# Minibinder mutations against an Acidobacteriota peptidase C-terminal domain protein

The target was a peptidase C-terminal archaeal/bacterial domain-containing protein from unclassified Acidobacteriota.

Target sequence: MLMRRSLSILLLLLAGCGGNTTTAPTTSTDTGSTTTVSAPTTSEVWTSVLPVGGFKFYSFAVAVNGTVNITLTQARGQFVPSTVQLAIGVGQPSGTDCTTTQTVTAAASATPQVTTTLGPGTYCARVADIGNLFAPATFVVQIDHP

Starting binder: DEKFVLSDPMLILLARPYREYKREKRGDSGYFYAADATEAEQEAQMRDAYRFTRDYLRKNGLEALIQ

Co-folded model of the target and the binder:
């Protein structure tokens, strides 16, 4: 609905000064596989609001086989402790949701909670409340991918 | 018009009252607000959280945390 989009846009604008691109780690290990594993060359920053009992997801495209990092960097709100644990996952879009192939429960951190190798294709990052929110939380996810 | 900023330690202490309130509001089978809550529903969640927290602090002699 229009109000839902407006709130999301406002939150994105407040956090959307996305100049916080993290320099990719310089270490890339090529173990002699027949498939090249590329280091992340793209960073996307996703800011949204997680309703109580809800989930949100964000689709991204991987251009070549390589490492994908999903980092929940912030989860905050007037009634949200900074240590709140949420479900963070990666998977493939499936209509109105993201079917995750990996999910972890963790608090926000500067270090990725999900690291995986994905081939070329379309994927999604997913954040969900697992019963820990009393009120909606604003969150920030960084998605690093090839 | 009342404003308050709760510290992480206080929010952690409130986790049990919050969980109990959510369970009472939605029954004892767990809880869920719709996964696709609208902006209006999210605003209502925020107002409900504010109201419950204010009342809880007052009932328990913690009004000093309401500024």
């Amino acid at each position: 609905m229009l109000m839902r989009r407006s709130l999301s846009i406002l939150l994105l604008l407040l956090a959307g000064c996305g100049g916080n691109t993290t320099t990719a780690p310089t270490t890339s290990t090529d173990t002699g596989s027949t498939t090249t594993v590329s280091a992340p060359t793209t960073s996307e920053v996703w800011t949204s609001v997680l309703p109580v009992g809800g989930f949100k997801f964000y689709s991204f495209a991987v251009a070549v086989n390589g490492t994908v990092n999903i980092t929940l960097t912030q989860a905050r709100g007037q009634f949200v402790p900074s240590t709140v644990q949420l479900a963070i996952g990666v998977g493939q879009p499936s209509g109105t949701d993201c079917t995750t192939t990996q999910t972890v429960t963790a608090a926000a951190s500067a270090t990725p909670q999900v690291t995986t190798t994905l081939g070329p294709g379309t994927y999604c990052a997913r954040v969900a409340d697992i019963g820990n929110l009393f009120a909606p939380a604003t969150f920030v996810v960084q998605i690093d991918h090839p | 018009d009342e404003k308050f900023v709760l510290s992480d330690p206080m929010l952690i202490l409130l986790a049990r009252p919050y969980r109990e309130y959510k369970r009472e509001k939605r029954g004892d089978s767990g809880y869920f607000y719709a996964a696709d809550a609208t902006e209006a529903e999210q605003e209502a969640q925020m107002r409900d959280a504010y109201r419950f927290t204010r009342d809880y602090l007052r009932k328990n002699g913690l009004e000093a945390l309401i500024q």

All structures and binding effects described here were computed, and none was measured.

## Methionine in place of Gln42

In the binder's second helix, Gln42 rested against the target's Pro51 and Pro136. The methionine mutant was predicted to bind about as well as the starting design, which remained the reference. Met42 also reached the target's Val49, without evident benefit.

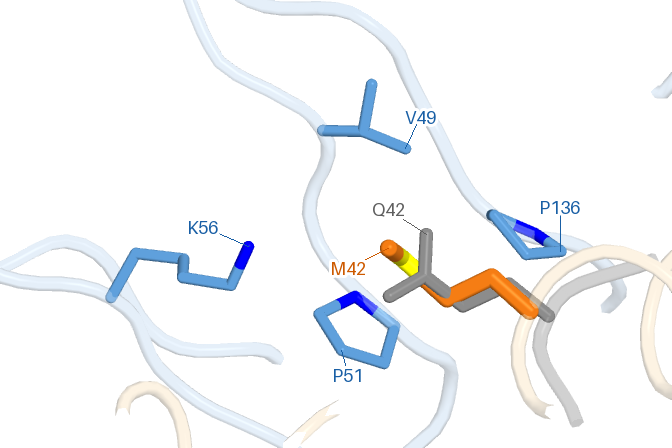
Methionine in place of Gln42 near Val49, Pro51 and Pro136, with the old side chain gray, the new one orange and target residues blue. Only one of the repeated predictions is pictured each time, with dashes for its possible hydrogen bonds; some don't hold up in repeat predictions, and the text doesn't count them.

## Phenylalanine in place of Ala15

Ala15, in the first helix, had no steady target contact. Phenylalanine was expected to lower affinity sharply. No reliable binding arrangement emerged, perhaps because the ring crowded the target's nearby Phe134.

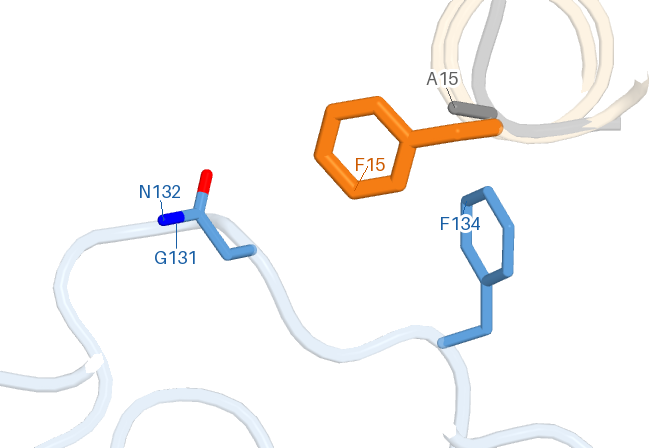
Phenylalanine in place of Ala15, with target Gly131, Asn132 and Phe134.

## Lysine in place of Leu11

Leu11, in the first helix, lay against the target's Phe79, Val80 and Pro81. Lysine appeared to compromise predicted binding severely. The mutant could not be placed with confidence, plausibly because this nonpolar patch offered nothing to offset a buried charge.

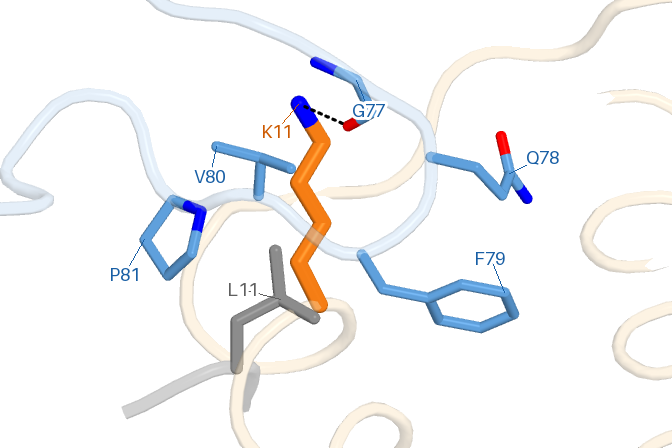
Lysine in place of Leu11, with target Phe79, Val80 and Pro81.

## Asparagine in place of Ala35

Ala35, in a binder loop, touched the target's Phe55. With asparagine, predicted affinity was lower than the reference's. Asn35 only grazed Phe55, suggesting that a polar amide suited the ring less than a methyl group did.

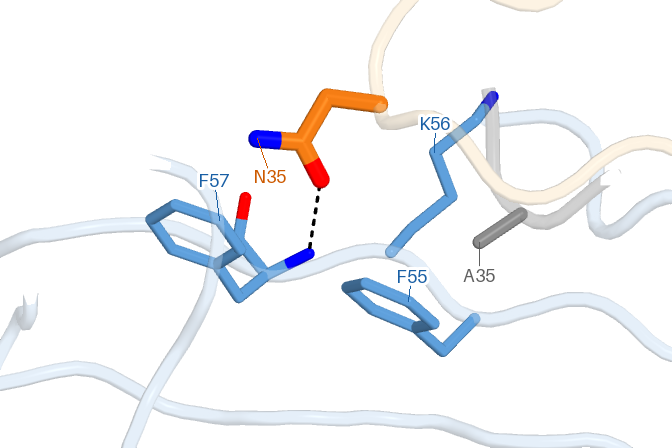
Asparagine in place of Ala35 near target Phe55 and Lys56, with the old binder laid onto the new pose.

## Phenylalanine in place of Glu39

Glu39, in the second helix, made no lasting target contact. Phenylalanine brought a large drop in computed affinity. Phe39 found no steady partner either, but the first helix's contacts shifted. Leu11 and Leu14 met the target's Phe134 and Ile12 met its Pro81, while Tyr21 left Phe134 and Lys22 lost its hydrogen bonds to the target backbone. These changes did not clearly explain the drop.

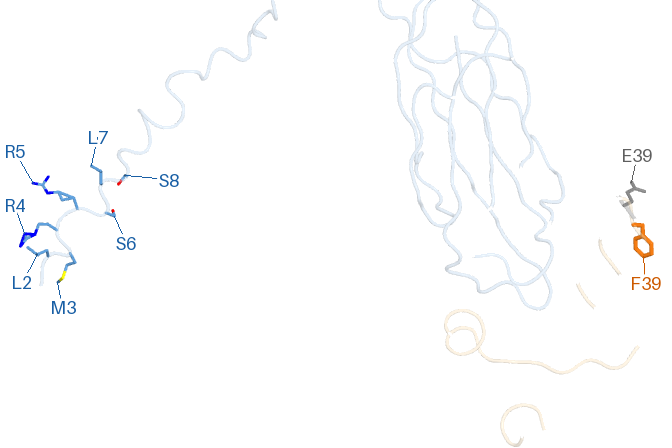
Phenylalanine in place of Glu39, with target residues Leu2 through Ser8.

## Valine in place of Gln45

Gln45, in the second helix, hydrogen-bonded to the backbone of the target's Val52 and nestled against Val52 and Pro136. The valine mutant was predicted to bind far worse. Its placement was uncertain, probably because valine's short side chain could not supply that bond.

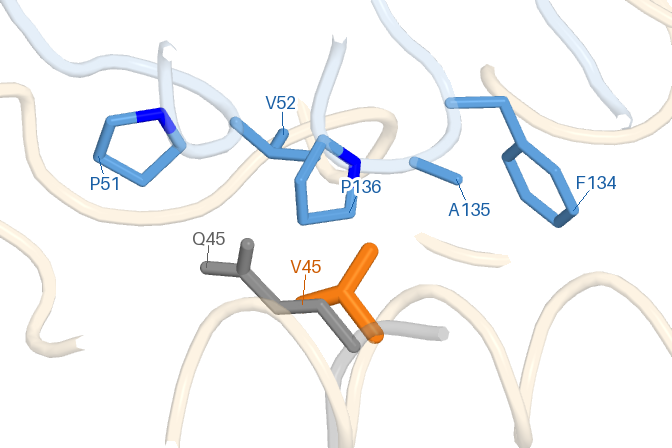
Valine in place of Gln45, laid onto the earlier design's pose, with target Pro51, Val52 and Pro136.

## Leucine in place of Tyr21

Tyr21, in the first helix, leaned on the target's Phe134. Leucine was expected to reduce affinity greatly. No dependable complex was found, so this design may have needed the aromatic ring, either against Phe134 or within its own fold.

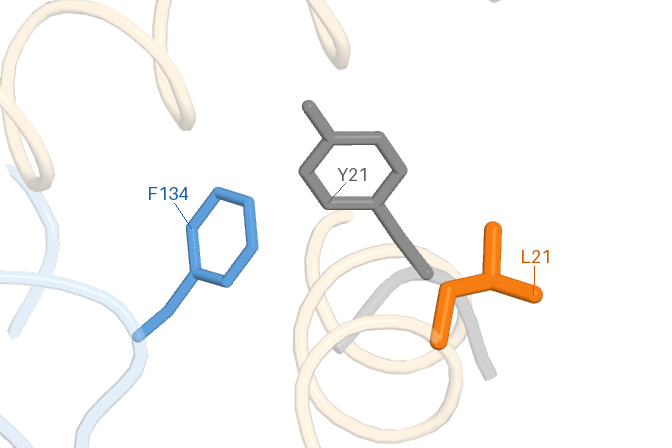
Leucine in place of Tyr21, laid onto the earlier design's pose, with target Phe134.

## Threonine in place of Ala37

The loop residue Ala37 touched the target's Pro51. In the predictions, threonine weakened binding severely. Thr37 kept that contact, and Ile12 and Tyr33 gained the target's Pro81 and Gly53, respectively, but Tyr21 lost its contact and Lys22 its hydrogen bonds. Branching next to the backbone may have distorted the loop.

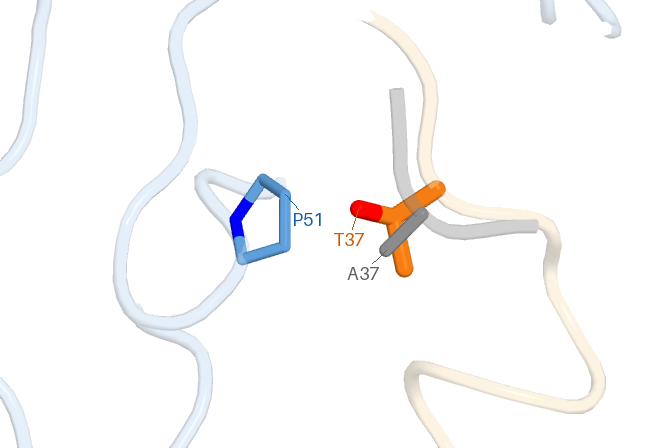
Threonine in place of Ala37, with target Pro51.

## Lysine in place of Pro17

Pro17 sat in the first helix with no steady target contact. With lysine, predicted affinity was higher, and this mutant became the reference.

Lys17 also stayed clear of the target. Leu11 and Leu14 gained the target's Phe134, and Ile12 its Pro81. Meanwhile Leu11 left the target's Val80, Tyr21 left Phe134, and Lys22 lost its bond to the target's Gly131. Phenylalanine at position 39 had caused similar shifts, so these alone did not explain the gain. More likely, removing proline, which cannot donate a backbone hydrogen bond, steadied the helix.

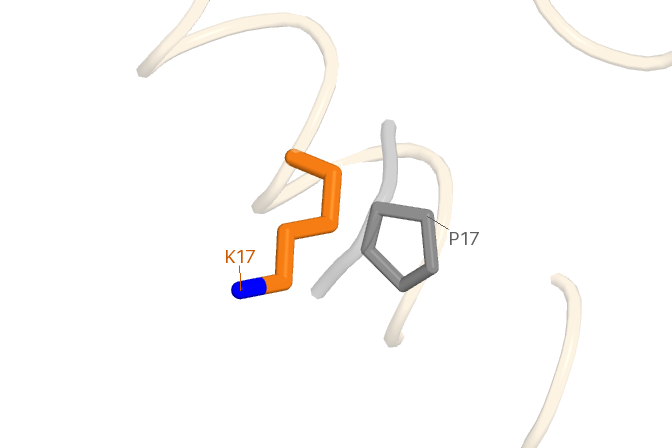
Lysine in place of Pro17, with no target residue close enough to draw.

## Valine in place of Gln45, alongside Lys17

In the new reference, Gln45 still bonded to the target's Val52 backbone and touched Val52 and Pro136. Computed affinity fell steeply with valine. Again no trustworthy arrangement emerged, suggesting that Lys17 could not compensate for losing the glutamine.

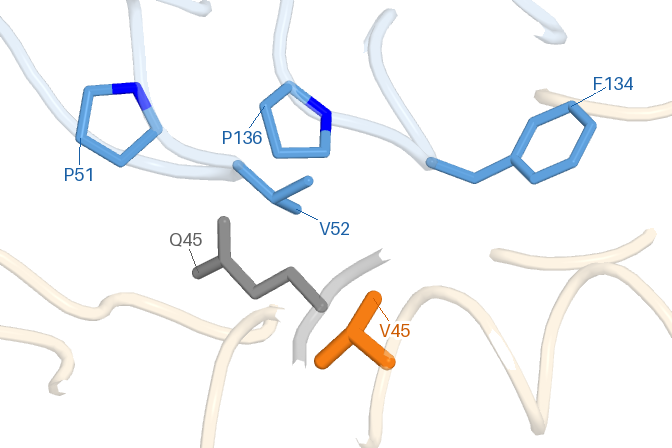
Valine in place of Gln45, with target Pro51, Val52 and Pro136.

## Aspartate in place of Gln45

Aspartate put a shorter, charged side chain where Gln45 had met the target's Val52 and Pro136. The mutant was predicted to bind worse. Asp45 touched both residues and Phe32 gained the target's Gly53, but the hydrogen bond disappeared. Like valine, aspartate lacked glutamine's reach and hydrogen-donating amide, a likely reason for both losses.

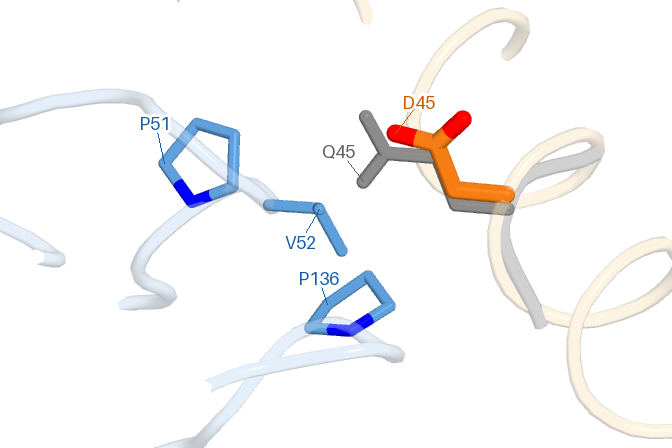
Aspartate in place of Gln45, with target Pro51, Val52 and Pro136.

## Methionine in place of Gln42, alongside Lys17

Gln42 now lay against the target's Val49 and Pro136. Methionine was expected to raise affinity, and this mutant became the reference.

Met42 added the target's Pro51 to those contacts. Elsewhere, Phe32 reached the target's Ile130 and Gly131, and Tyr50 hydrogen-bonded to its Gln78. A flexible, nonpolar chain plausibly suited the valine and prolines. Since the same mutation had been neutral earlier, its benefit seemed to depend on Lys17.

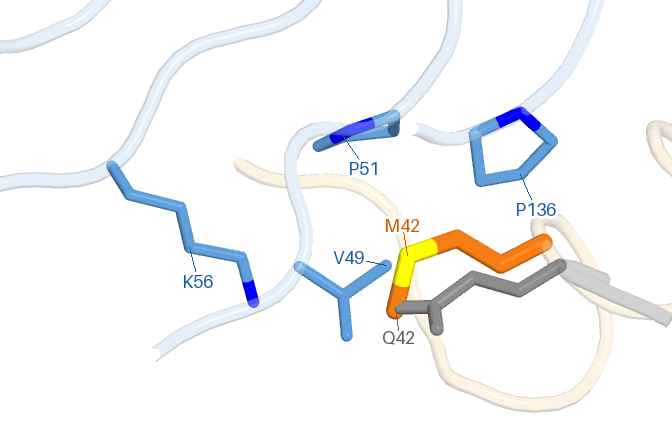
Methionine in place of Gln42, with target Val49, Pro51 and Pro136.

## Tyrosine in place of Thr53

Thr53, in the second helix, rested on the target's Phe79. Tyrosine appeared to impair predicted binding badly. Tyr53 still touched Phe79, but Tyr50 lost its contact and hydrogen bond with the target's Gln78, perhaps displaced by the added bulk.

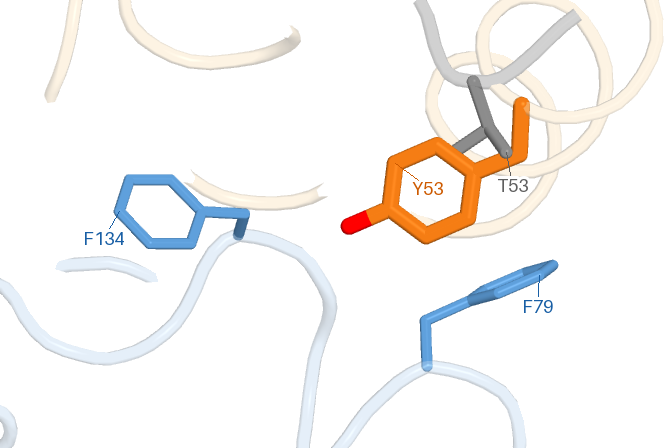
Tyrosine in place of Thr53, with target Phe79 and Phe134.

## Alanine in place of Leu6

Leu6, in the loop before the first helix, also lay against the target's Phe79. With alanine, predicted affinity was far below the reference's. Ala6 made no steady contact, Tyr50 left the target's Gln78, and Phe32 left its Ile130. Shortening the side chain probably opened a gap around Phe79.

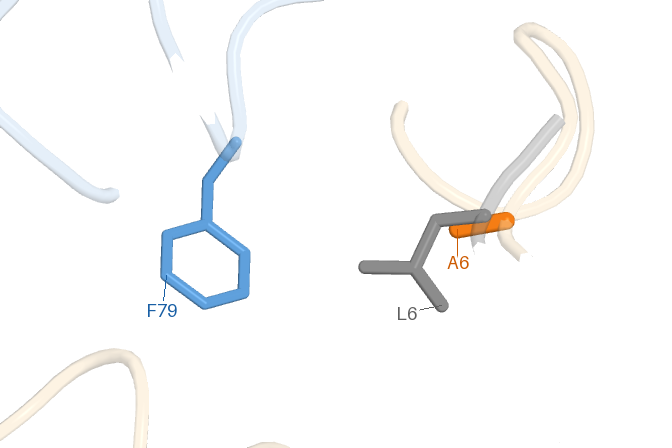
Alanine in place of Leu6, with target Phe79.

## Glutamine in place of Leu14

Leu14, in the first helix, touched the target's Phe134. Glutamine caused a large fall in computed affinity. Gln14 retained the contact, so the likely cost was chemical: a polar amide now sat against a hydrophobic ring.

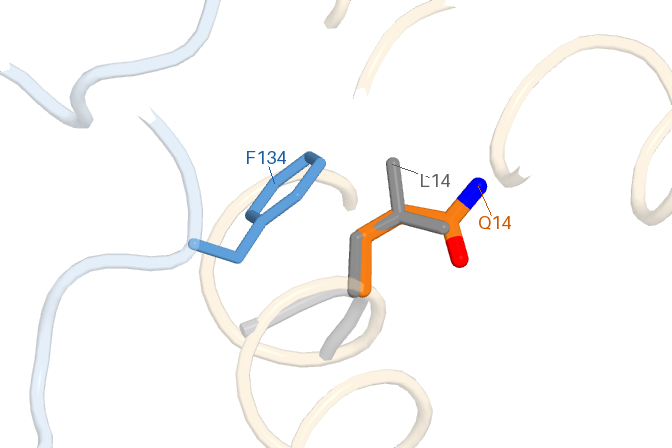
Glutamine in place of Leu14, with target Phe134.

## Leucine in place of Ala37

Ala37 still met the target's Pro51 from its loop. The leucine mutant was predicted to bind about as well and was not carried forward. Leu37 kept the contact. Threonine's earlier penalty may therefore have reflected branching or polarity rather than size, although the reference had since changed.

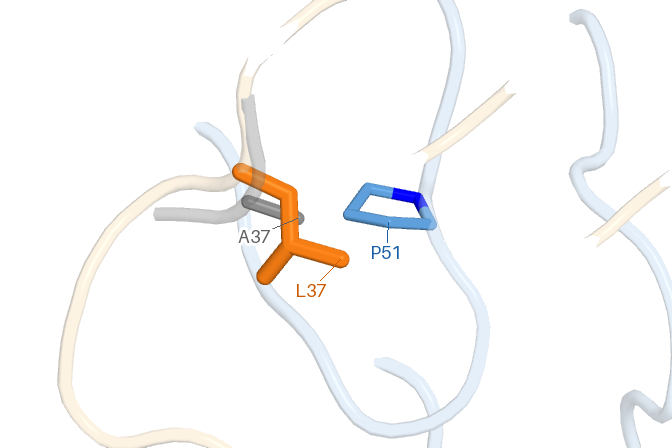
Leucine in place of Ala37, with target Pro51.

## Phenylalanine in place of Met46

Met46, in the second helix, fitted against the target's Phe79 and Ala135. Phenylalanine was expected to lower affinity greatly. Phe46 only brushed them, Tyr31 lost the target's Val52 and its bond to the Leu133 backbone, and Phe32 lost the target's Ile130. The rigid ring probably could not settle where methionine had.

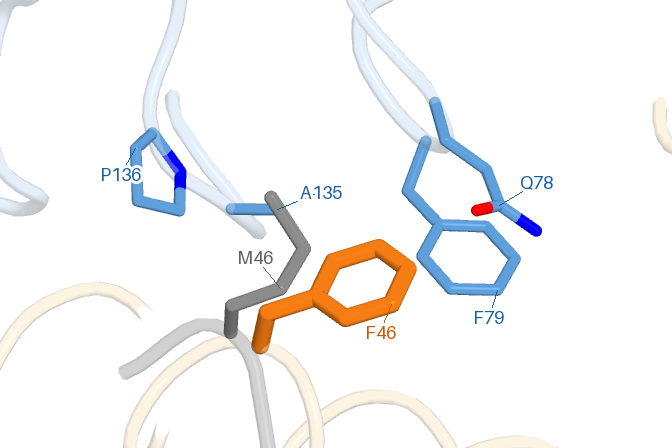
Phenylalanine in place of Met46, with target Phe79 and Ala135.

## Asparagine in place of Asp36

The loop residue Asp36 formed a salt bridge with the target's Lys56. Asparagine appeared neutral for predicted binding, and the reference was unchanged. Asn36 had no steady contact, suggesting that the bridge contributed little, as is common for charge pairs exposed to water.

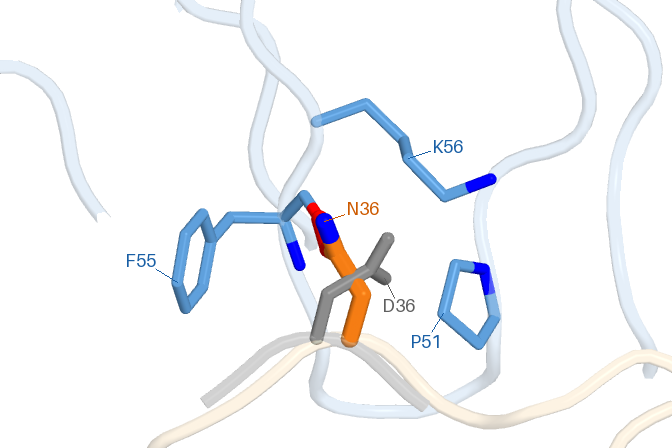
Asparagine in place of Asp36, with target Phe55 and Lys56.

## What the predictions favored

The best design carried lysine in place of Pro17 and methionine in place of Gln42. It had a confidently modelled interface and was predicted to bind far better than the starting design.

Final binder: DEKFVLSDPMLILLARKYREYKREKRGDSGYFYAADATEAEMEAQMRDAYRFTRDYLRKNGLEALIQ

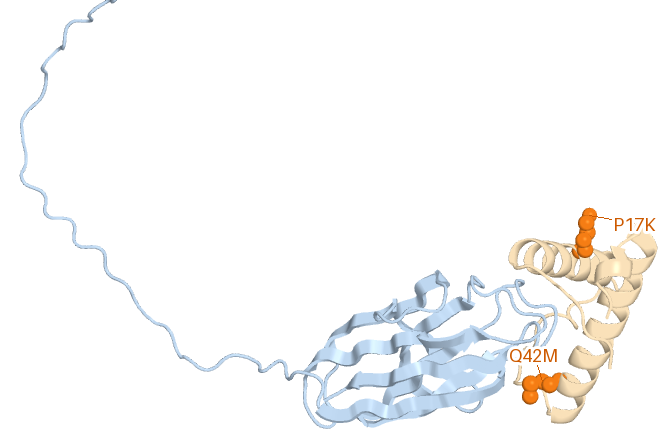
The final complex, with the target pale blue, the binder pale orange and the changed side chains as orange spheres.

The predictions favored close nonpolar packing around the target's Phe79 and Phe134, supplied by the binder's Leu6, Leu11, Leu14 and flexible Met46. At the target's Val49, Pro51 and Pro136, they favored methionine at binder position 42, once lysine had replaced the helical Pro17. The key polar residue tested was the binder's Gln45, bonded to the target's Val52 backbone, whereas the salt bridge to Lys56 seemed dispensable.

They disfavored polar or charged side chains at binder positions 11, 14 and 35, threonine at 37, shortening Leu6, and new aromatic rings at 15, 39, 46 and 53. Replacing Tyr21 with leucine also fared badly in the starting design, although the final binder covered Phe134 without that contact.